# Redesigning a minibinder against a bacterial tautomerase

The target was a tautomerase from Pseudomonadota.

Target sequence: MPYVNIKVTDEGVSAEHKRMLIEAVSELLERVLNKPRHTTFVVIDEVATDSWGVGGETVADLRGRERQR

Starting binder sequence: MLLRFIYIQLYLFDDDDDEDSLEELAKELALLAGGFGEAVVEKDEDGNFIARLQTYDSSDSIFYIEFKIKKKKKKQ

Predicted complex (target, then binder):
Amino acid sequence: MPYVNIKVTDEGVSAEHKRMLIEAVSELLERVLNKPRHTTFVVIDEVATDSWGVGGETVADLRGRERQR
Amino acid sequence: MLLRFIYIQLYLFDDDDDEDSLEELAKELALLAGGFGEAVVEKDEDGNFIARLQTYDSSDSIFYIEFKIKKKKKKQ
Repeated sequence: MPYVNIKVTDEGVSAEHKRMLIEAVSELLERVLNKPRHTTFVVIDEVATDSWGVGGETVADLRGRERQR
Repeated sequence: MLLRFIYIQLYLFDDDDDEDSLEELAKELALLAGGFGEAVVEKDEDGNFIARLQTYDSSDSIFYIEFKIKKKKKKQ
């Protein structure tokens, strides 16, 4: 029974995008690993950019530096 | 659309899947994200499979995709 947890930064992810991710992952597991769709659980967590750290900095801070140009 | 940071954790309870199948899954995920790249599959110290996908990107997006495949221990 596959369990998939997807974390994304909350930077404009729509409900439509989340729906597409769930469908795509379920299709991939069925096609590639022969896992029936009804056994696949998918959870998507949206994580605020000030709650996601990379290299000791938040994603929010990284985005601020990218946009100053 | 742009998903600049994605972390995918996959738990498989069957251990019949081999590394070639997991590599194929990682490649299909890269195509789903719309990038070009090479997938690397590693094992951690606990025997979990970690597939990383790194794509080269132009100036507008960076994908970081890591999924961990956790195998259930077998009883002997």

Every structure and binding change described here is a computational prediction, not a laboratory observation.

## The binder's first strand and helix

The first candidate changed the binder's arginine 4 to tryptophan, leucine 10 to tyrosine and serine 21 to isoleucine, and was predicted to bind more weakly than the starting design. No reliable bound arrangement emerged. Loop residue Arg4 had formed a salt bridge with target Glu66, strand residue Leu10 had rested on target Val4 and Leu29, and helix residue Ser21 had only grazed the target. Lost charge or added bulk could have been responsible, and the starting design remained the current lead.

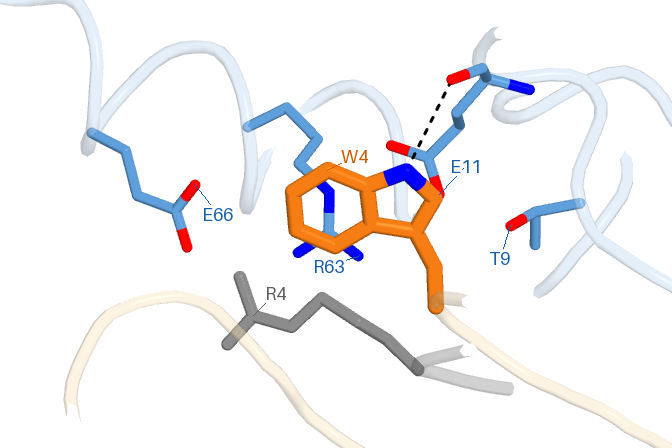
Arginine 4 to tryptophan near target Glu11, Arg63 and Glu66, with the old side chain gray, the new one orange and target residues blue. The close-ups each come from a single predicted structure, whose polar contacts are dashed; the discussion ignores those that don't recur across predictions.

Next came leucine 3 to tyrosine, isoleucine 8 to phenylalanine and leucine 29 to alanine, a predicted step back from the current lead. Again the binder could not be placed with confidence. Its loop residue Leu3 had made little contact, but Ile8 had sat against target Ile6, and Leu29, on the helix, against target Leu28. A ring may have crowded the strand, while alanine would have covered less of the target's helix.

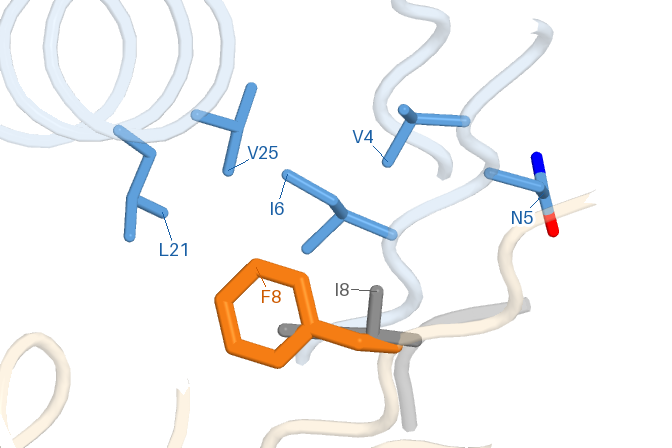
Isoleucine 8 to phenylalanine, with target Val4, Ile6, Leu21 and Val25.

Changing leucine 10 to aspartate, tyrosine 11 to phenylalanine and leucine 32 to isoleucine compromised predicted affinity and left the binding position uncertain. The binder's Tyr11 had paired backbones with target Tyr3, and its Leu32 had touched target Ala24. Those changes were conservative, so the likelier culprit was aspartate, since a charge is costly to bury against target Val4 and Leu29.

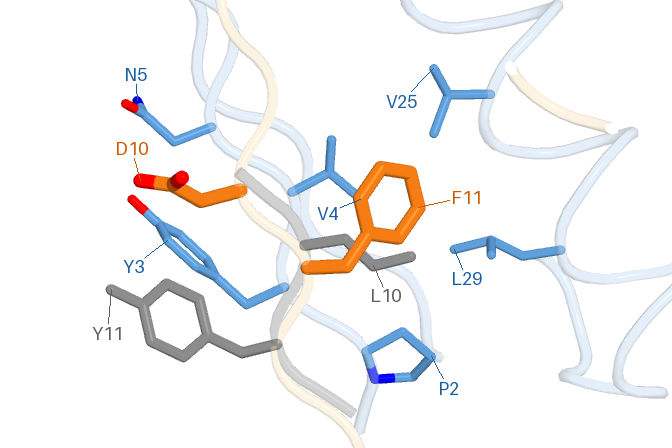
Tyrosine 11 to phenylalanine and leucine 10 to aspartate, with target Tyr3, Val4 and Leu29.

With glutamate 24 to serine and leucine 25 to glutamate, binding was expected to weaken, and no convincing complex formed. On the binder's helix, Glu24 had leaned on target Val32, while Leu25 had nestled among target Leu28, Leu29, Val32 and Leu33. That greasy patch would probably be a poor home for a carboxylate.

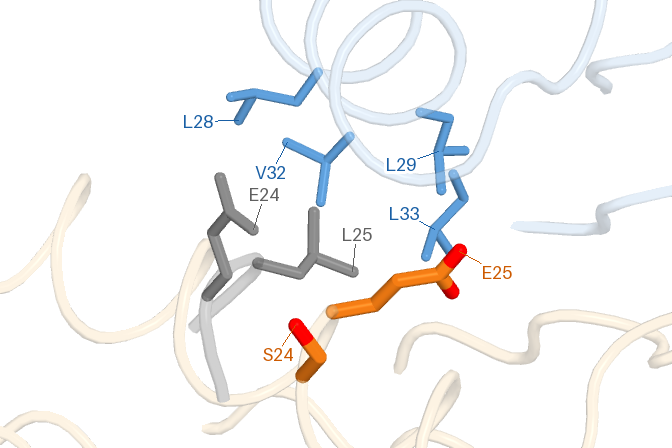
Leucine 25 to glutamate and glutamate 24 to serine, laid onto the earlier design's pose, with target Leu28, Leu29, Val32 and Leu33.

Leucine 12 to tryptophan, phenylalanine 13 to serine and leucine 29 to lysine also fell behind the current lead in the predictions, without a dependable pose. The binder's Leu12 had contacted target Pro2 and Leu33, its Phe13 target Met1, and its Leu29 target Leu28. These hydrophobic contacts were challenged by bulk, polarity and charge at once, so the cause stayed open.

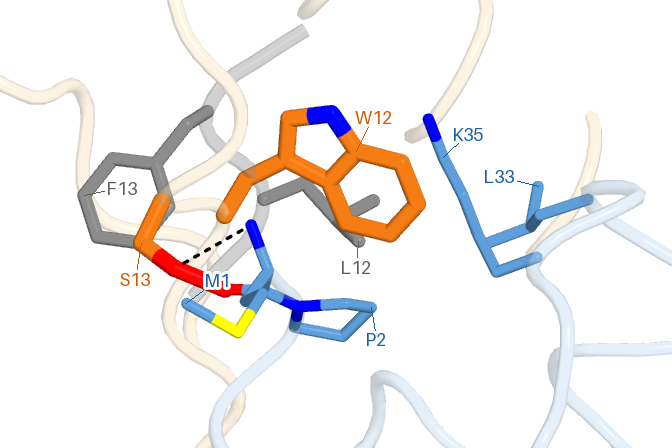
Leucine 12 to tryptophan and phenylalanine 13 to serine, with target Met1, Pro2, Leu33 and Lys35.

## Along the paired strands

Changing tyrosine 7 to lysine and phenylalanine 13 to tyrosine left predicted affinity about the same, and the starting design kept its place. The binder's new Lys7 retained the backbone hydrogen bond with target Lys7 and still lay against target Trp52, plausibly through its long hydrocarbon stem. It lost the packing against target Lys7, and binder Tyr13 only brushed target Met1, while binder Leu32 picked up target Leu21.

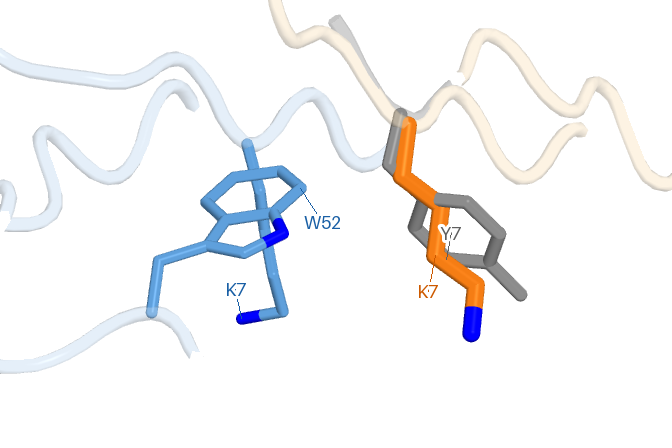
Tyrosine 7 to lysine, with target Lys7 and Trp52.

When methionine 1 to serine and glutamine 9 to asparagine were introduced, modelled binding hardly moved, and neither was kept. The binder's first residue lost its contact with target His17, apparently at little cost. Its Asn9 made the same backbone hydrogen bond with target Asn5 as glutamine had, a bond that does not need a particular side chain.

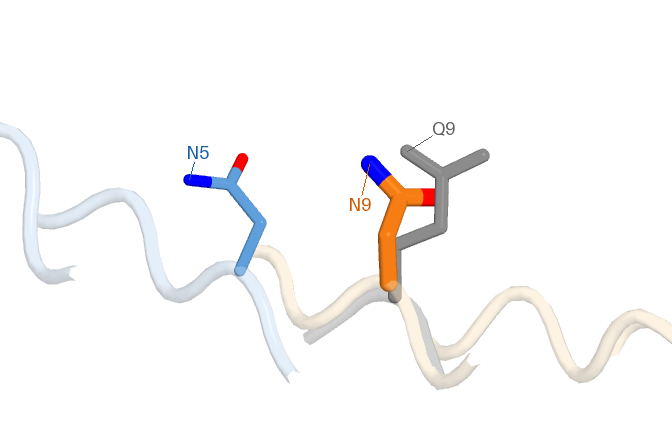
Glutamine 9 to asparagine, with target Asn5.

Phenylalanine 5 to leucine, leucine 12 to tyrosine and leucine 32 to valine made a predicted regression, with no trustworthy placement on the target. The binder's Phe5 had paired backbones with target Thr9 and filled a site lined by target Thr9, Trp52, Val54, Val59 and Arg63. Leucine may have underfilled it, although the ring at binder position 12 and the shorter side chain at 32 were also suspects.

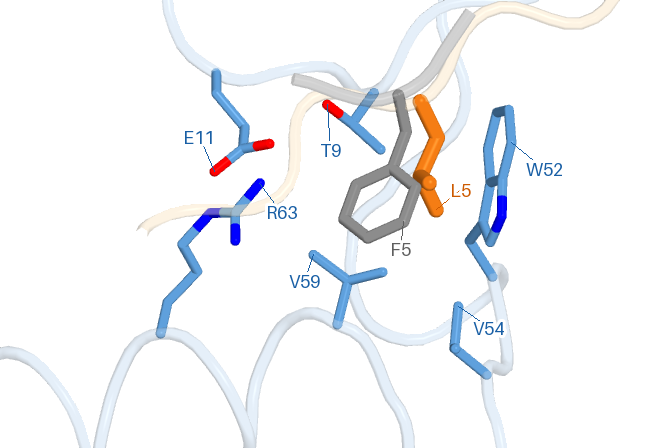
Phenylalanine 5 to leucine, with target Thr9, Trp52, Val54, Val59 and Arg63.

The combination of glutamine 9 to alanine, glutamate 28 to tyrosine and leucine 32 to phenylalanine spared predicted affinity without displacing the current lead. Binder Ala9 preserved the backbone bond to target Asn5. On the binder's helix, Tyr28 rested on target Leu28 as glutamate had, and Phe32 reached target Leu21 as well as Ala24. There seemed to be room for rings here, but no clear reward.

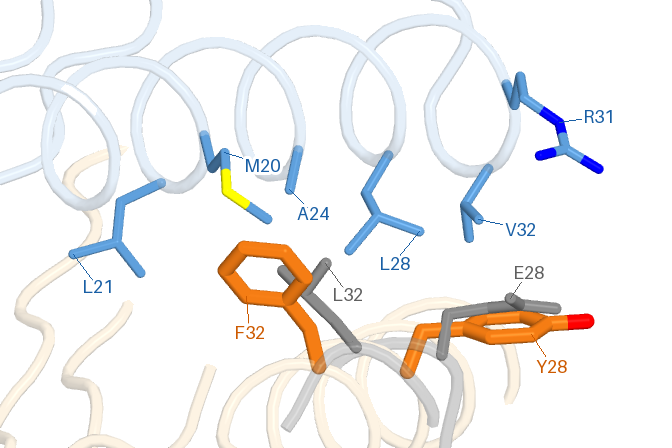
Leucine 32 to phenylalanine and glutamate 28 to tyrosine, with target Leu21, Ala24, Leu28 and Arg31.

With leucine 3 to phenylalanine, tyrosine 7 to lysine and glutamine 9 to aspartate, predicted binding improved, and this candidate became the current lead. Binder Lys7 and Asp9 kept their backbone bonds to target Lys7 and Asn5; as neighbors on one face of the strand, their opposite charges may have suited each other. Binder Phe3 had no consistent target contact in this model. Elsewhere, binder Leu2 met target His17, binder Arg4 met target Glu11, and binder Ile62 formed a backbone hydrogen bond to target Glu66. No single change could be credited.

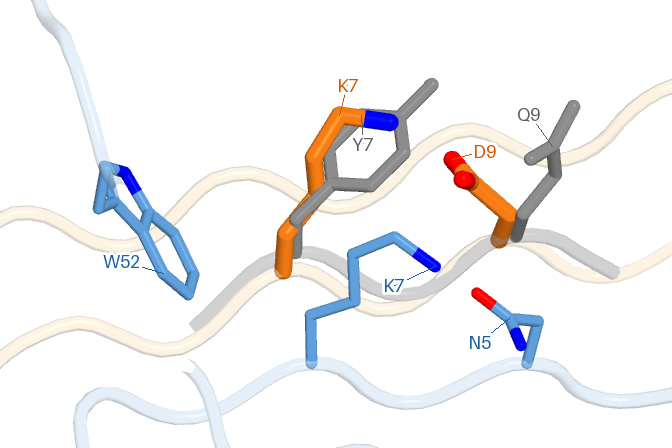
Tyrosine 7 to lysine and glutamine 9 to aspartate, with target Asn5, Lys7 and Trp52.

## The binder's loops and strands

Leucine 2 to proline, phenylalanine 13 to tyrosine and isoleucine 62 to leucine advanced on the current lead in the predictions, and all were carried forward. Binder Pro2 stayed against target His17 and may have stiffened its loop, while binder Tyr13 only skimmed target Met1 and Tyr3. On the binder's fourth strand, Leu62 hydrogen bonded through the backbone to target Arg63 as well as Glu66. Binder Phe5 gained a hydrogen bond to target Thr9 but stopped packing against target Arg63. The added bonds offered a plausible explanation.

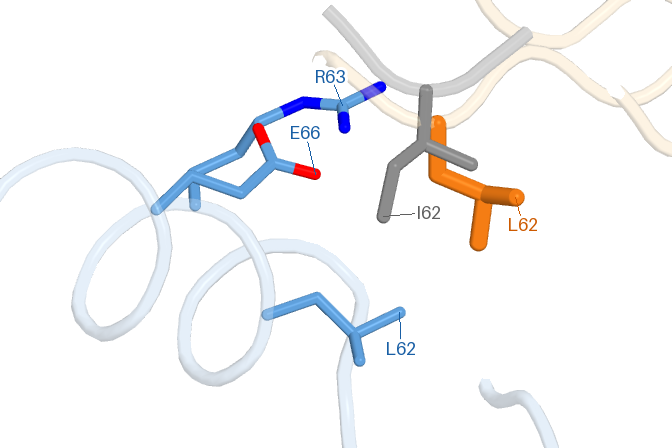
Isoleucine 62 to leucine, with target Leu62, Arg63 and Glu66.

Changing isoleucine 6 to alanine, tyrosine 11 to histidine and aspartate 60 to glutamate lowered predicted affinity, so the candidate was dropped. Binder His11 preserved both backbone pairing and packing with target Tyr3. However, alanine gave up the contacts that binder Ile6 had made with target Ile6, Val8 and Leu21, and binder Glu60 lost the hydrogen bond and packing with target Arg69. Either loss could have mattered.

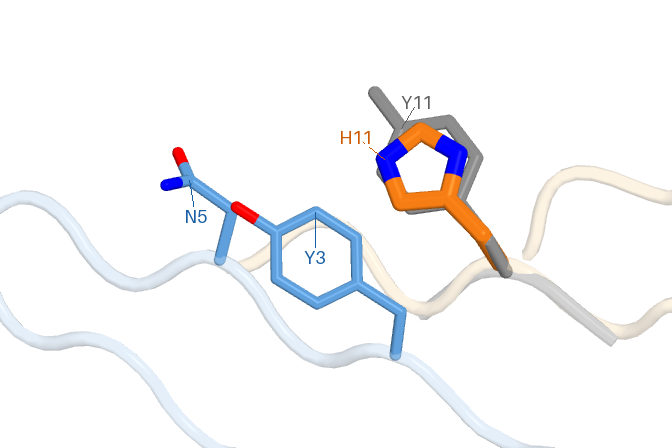
Tyrosine 11 to histidine, with target Tyr3 and Asn5.

Once phenylalanine 3 to leucine and leucine 10 to phenylalanine were introduced, binding was expected to weaken. In the current lead, binder Phe3 had by now settled against target Val8, Val13, His17 and Leu21; leucine retained only Val13. Binder Phe10 reached target Val4 and Val25 in addition to Leu29, but binder Ile6, Leu25 and Leu32 lost contact with target Ile6, Leu33 and Ala24, respectively. The ring may have wedged the surfaces apart.

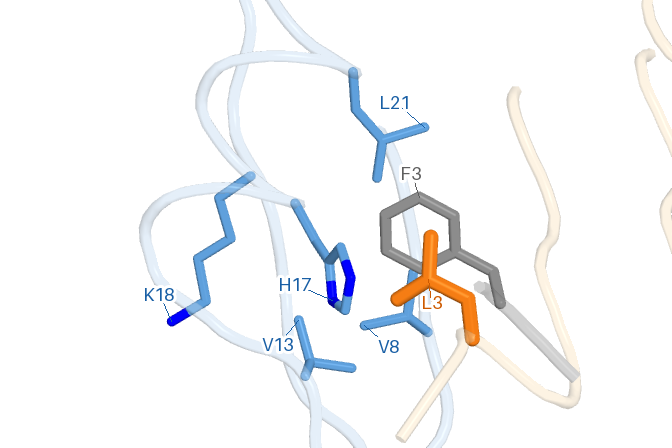
Phenylalanine 3 to leucine, with target Val8, Val13, His17 and Leu21.

Isoleucine 6 to glutamine, leucine 10 to isoleucine and glutamate 24 to valine were another predicted setback. Binder Gln6 held on to target Val8 but let go of target Ile6 and Leu21. Binder Ile10 touched target Val4 instead of Leu29, and binder Val24 remained on target Val32 while binder Leu25 slipped off it. Together with the alanine result, this suggested that binder position 6 needed a substantial hydrophobic side chain, though it was never changed alone.

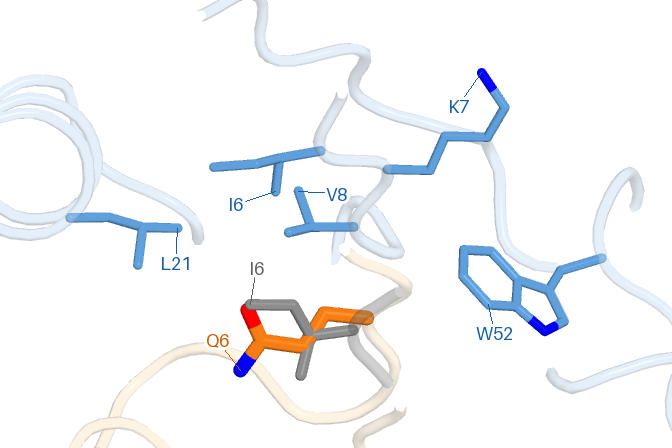
Isoleucine 6 to glutamine, with target Ile6, Val8 and Leu21.

## The rim of the interface

Changing leucine 22 to isoleucine and alanine 51 to serine boosted predicted affinity, making this the current lead. The contacts did not explain why. On the binder's helix, Ile22 touched target Leu33 more lightly than leucine had, and position 51, on its third strand, had no lasting target contact before or after. Binder Leu12 also lost its packing against target Pro2.

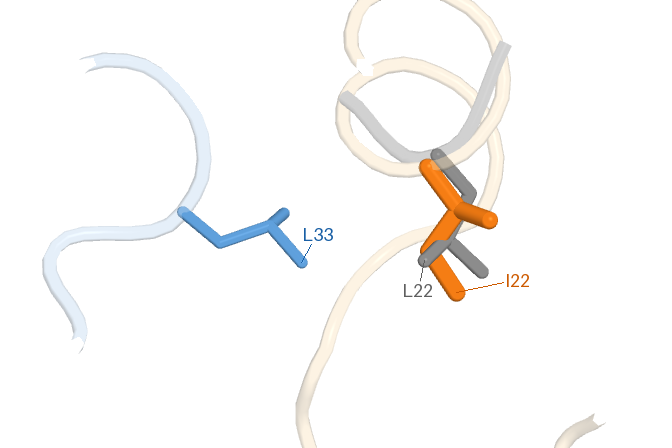
Leucine 22 to isoleucine, with target Leu33.

With arginine 4 to lysine and serine 61 to isoleucine, predicted binding weakened sharply. Binder Lys4 still touched target Glu11 and no longer placed a like charge close to target Arg63, which looked harmless. On the fourth strand, however, binder Ser61 had hydrogen bonded to target Arg63 and Glu66. Isoleucine, with no hydroxyl, lost those bonds, and neighboring binder Leu62 lost its bond to target Glu66. That disruption was the likelier cause.

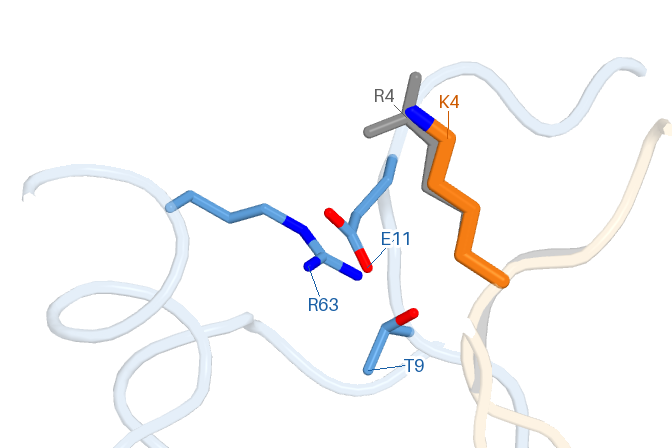
Arginine 4 to lysine, with target Thr9, Glu11 and Arg63.

Leucine 10 to valine and serine 21 to aspartate came out about level with the current lead in the predictions and were not adopted. Binder Val10 kept target Val4 but no longer reached target Leu29. Binder Asp21, like serine, merely grazed target Val32 and Leu33. A smaller aliphatic side chain therefore seemed tolerable at binder position 10.

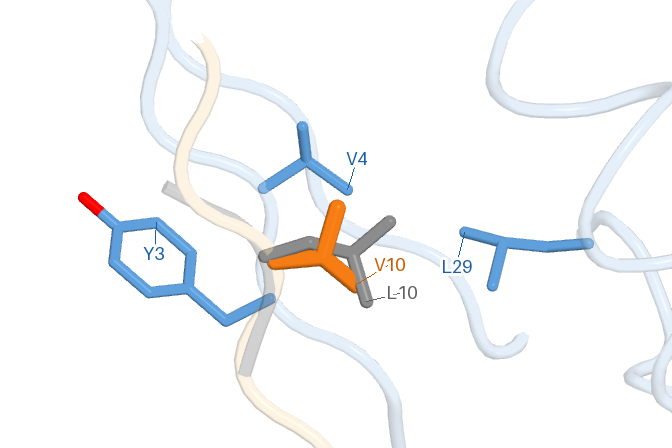
Leucine 10 to valine, with target Tyr3, Val4 and Leu29.

Changing aspartate 18 to serine, serine 21 to aspartate and serine 61 to isoleucine reduced predicted affinity. Binder position 18, in a loop, made no regular target contact either way, and binder Asp21 now rested on target Leu33. Binder Ile61 again lost the hydrogen bonds to target Arg63 and Glu66. Binder Arg4 gained packing with that arginine and a salt bridge with that glutamate, perhaps softening the loss. The recurring decline pointed to Ser61, without isolating it.

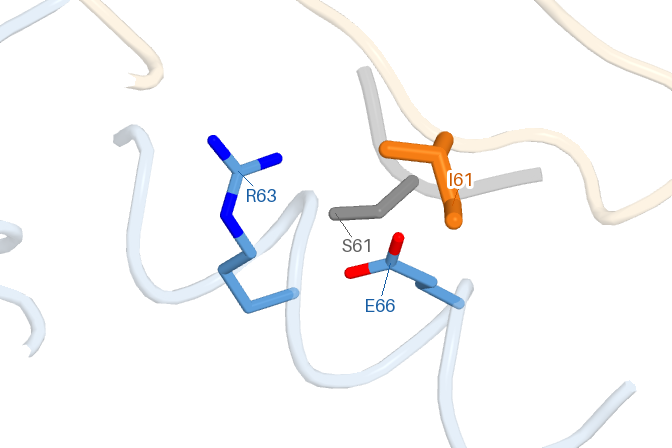
Serine 61 to isoleucine, with target Arg63 and Glu66.

## The whole interface

The best design was the candidate that introduced Ile22 and Ser51, having inherited Pro2, Phe3, Lys7, Asp9, Tyr13 and Leu62. It was predicted to bind far better than the starting design, with a confidently modelled interface.

Final binder sequence: MPFRFIKIDLYLYDDDDDEDSIEELAKELALLAGGFGEAVVEKDEDGNFISRLQTYDSSDSLFYIEFKIKKKKKKQ

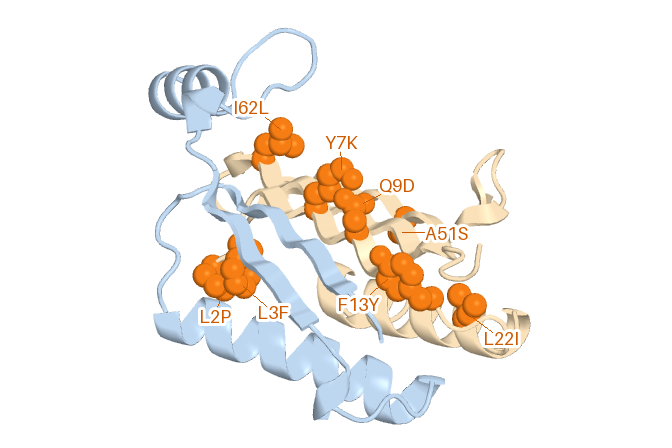
The whole final complex, with the target pale blue, the binder pale orange and side chains that differ from the start as orange spheres.

The predictions favored a binder strand that paired positions 5, 7, 9 and 11 with target Thr9, Lys7, Asn5 and Tyr3. Positions 7 and 9 accepted varied side chains, including charged ones. Hydrophobic packing appeared more demanding: phenylalanine at binder position 3 beside target Val8 and Leu21, phenylalanine at 5 beside target Trp52 and Val54, isoleucine at 6 and 8 against target Ile6, leucine or valine at 10, and leucine at 12.

On the binder's helix, the favored designs kept leucines at 25 and 29 against the hydrophobic patch around target Leu28. At the rim, binder Asp14 and Asp17 formed salt bridges with target Lys35, and binder Glu28 with target Arg31. Binder Ser61 and Leu62 hydrogen bonded to target Arg63 and Glu66.

Most changes were tested in groups, so the cautions are inferences. The predictions argued against charges at binder positions 10, 25 and 29, rings at 8, 10 and 12, smaller or polar residues at 3, 5 and 6, and trading the hydroxyl of Ser61 for a hydrophobic side chain.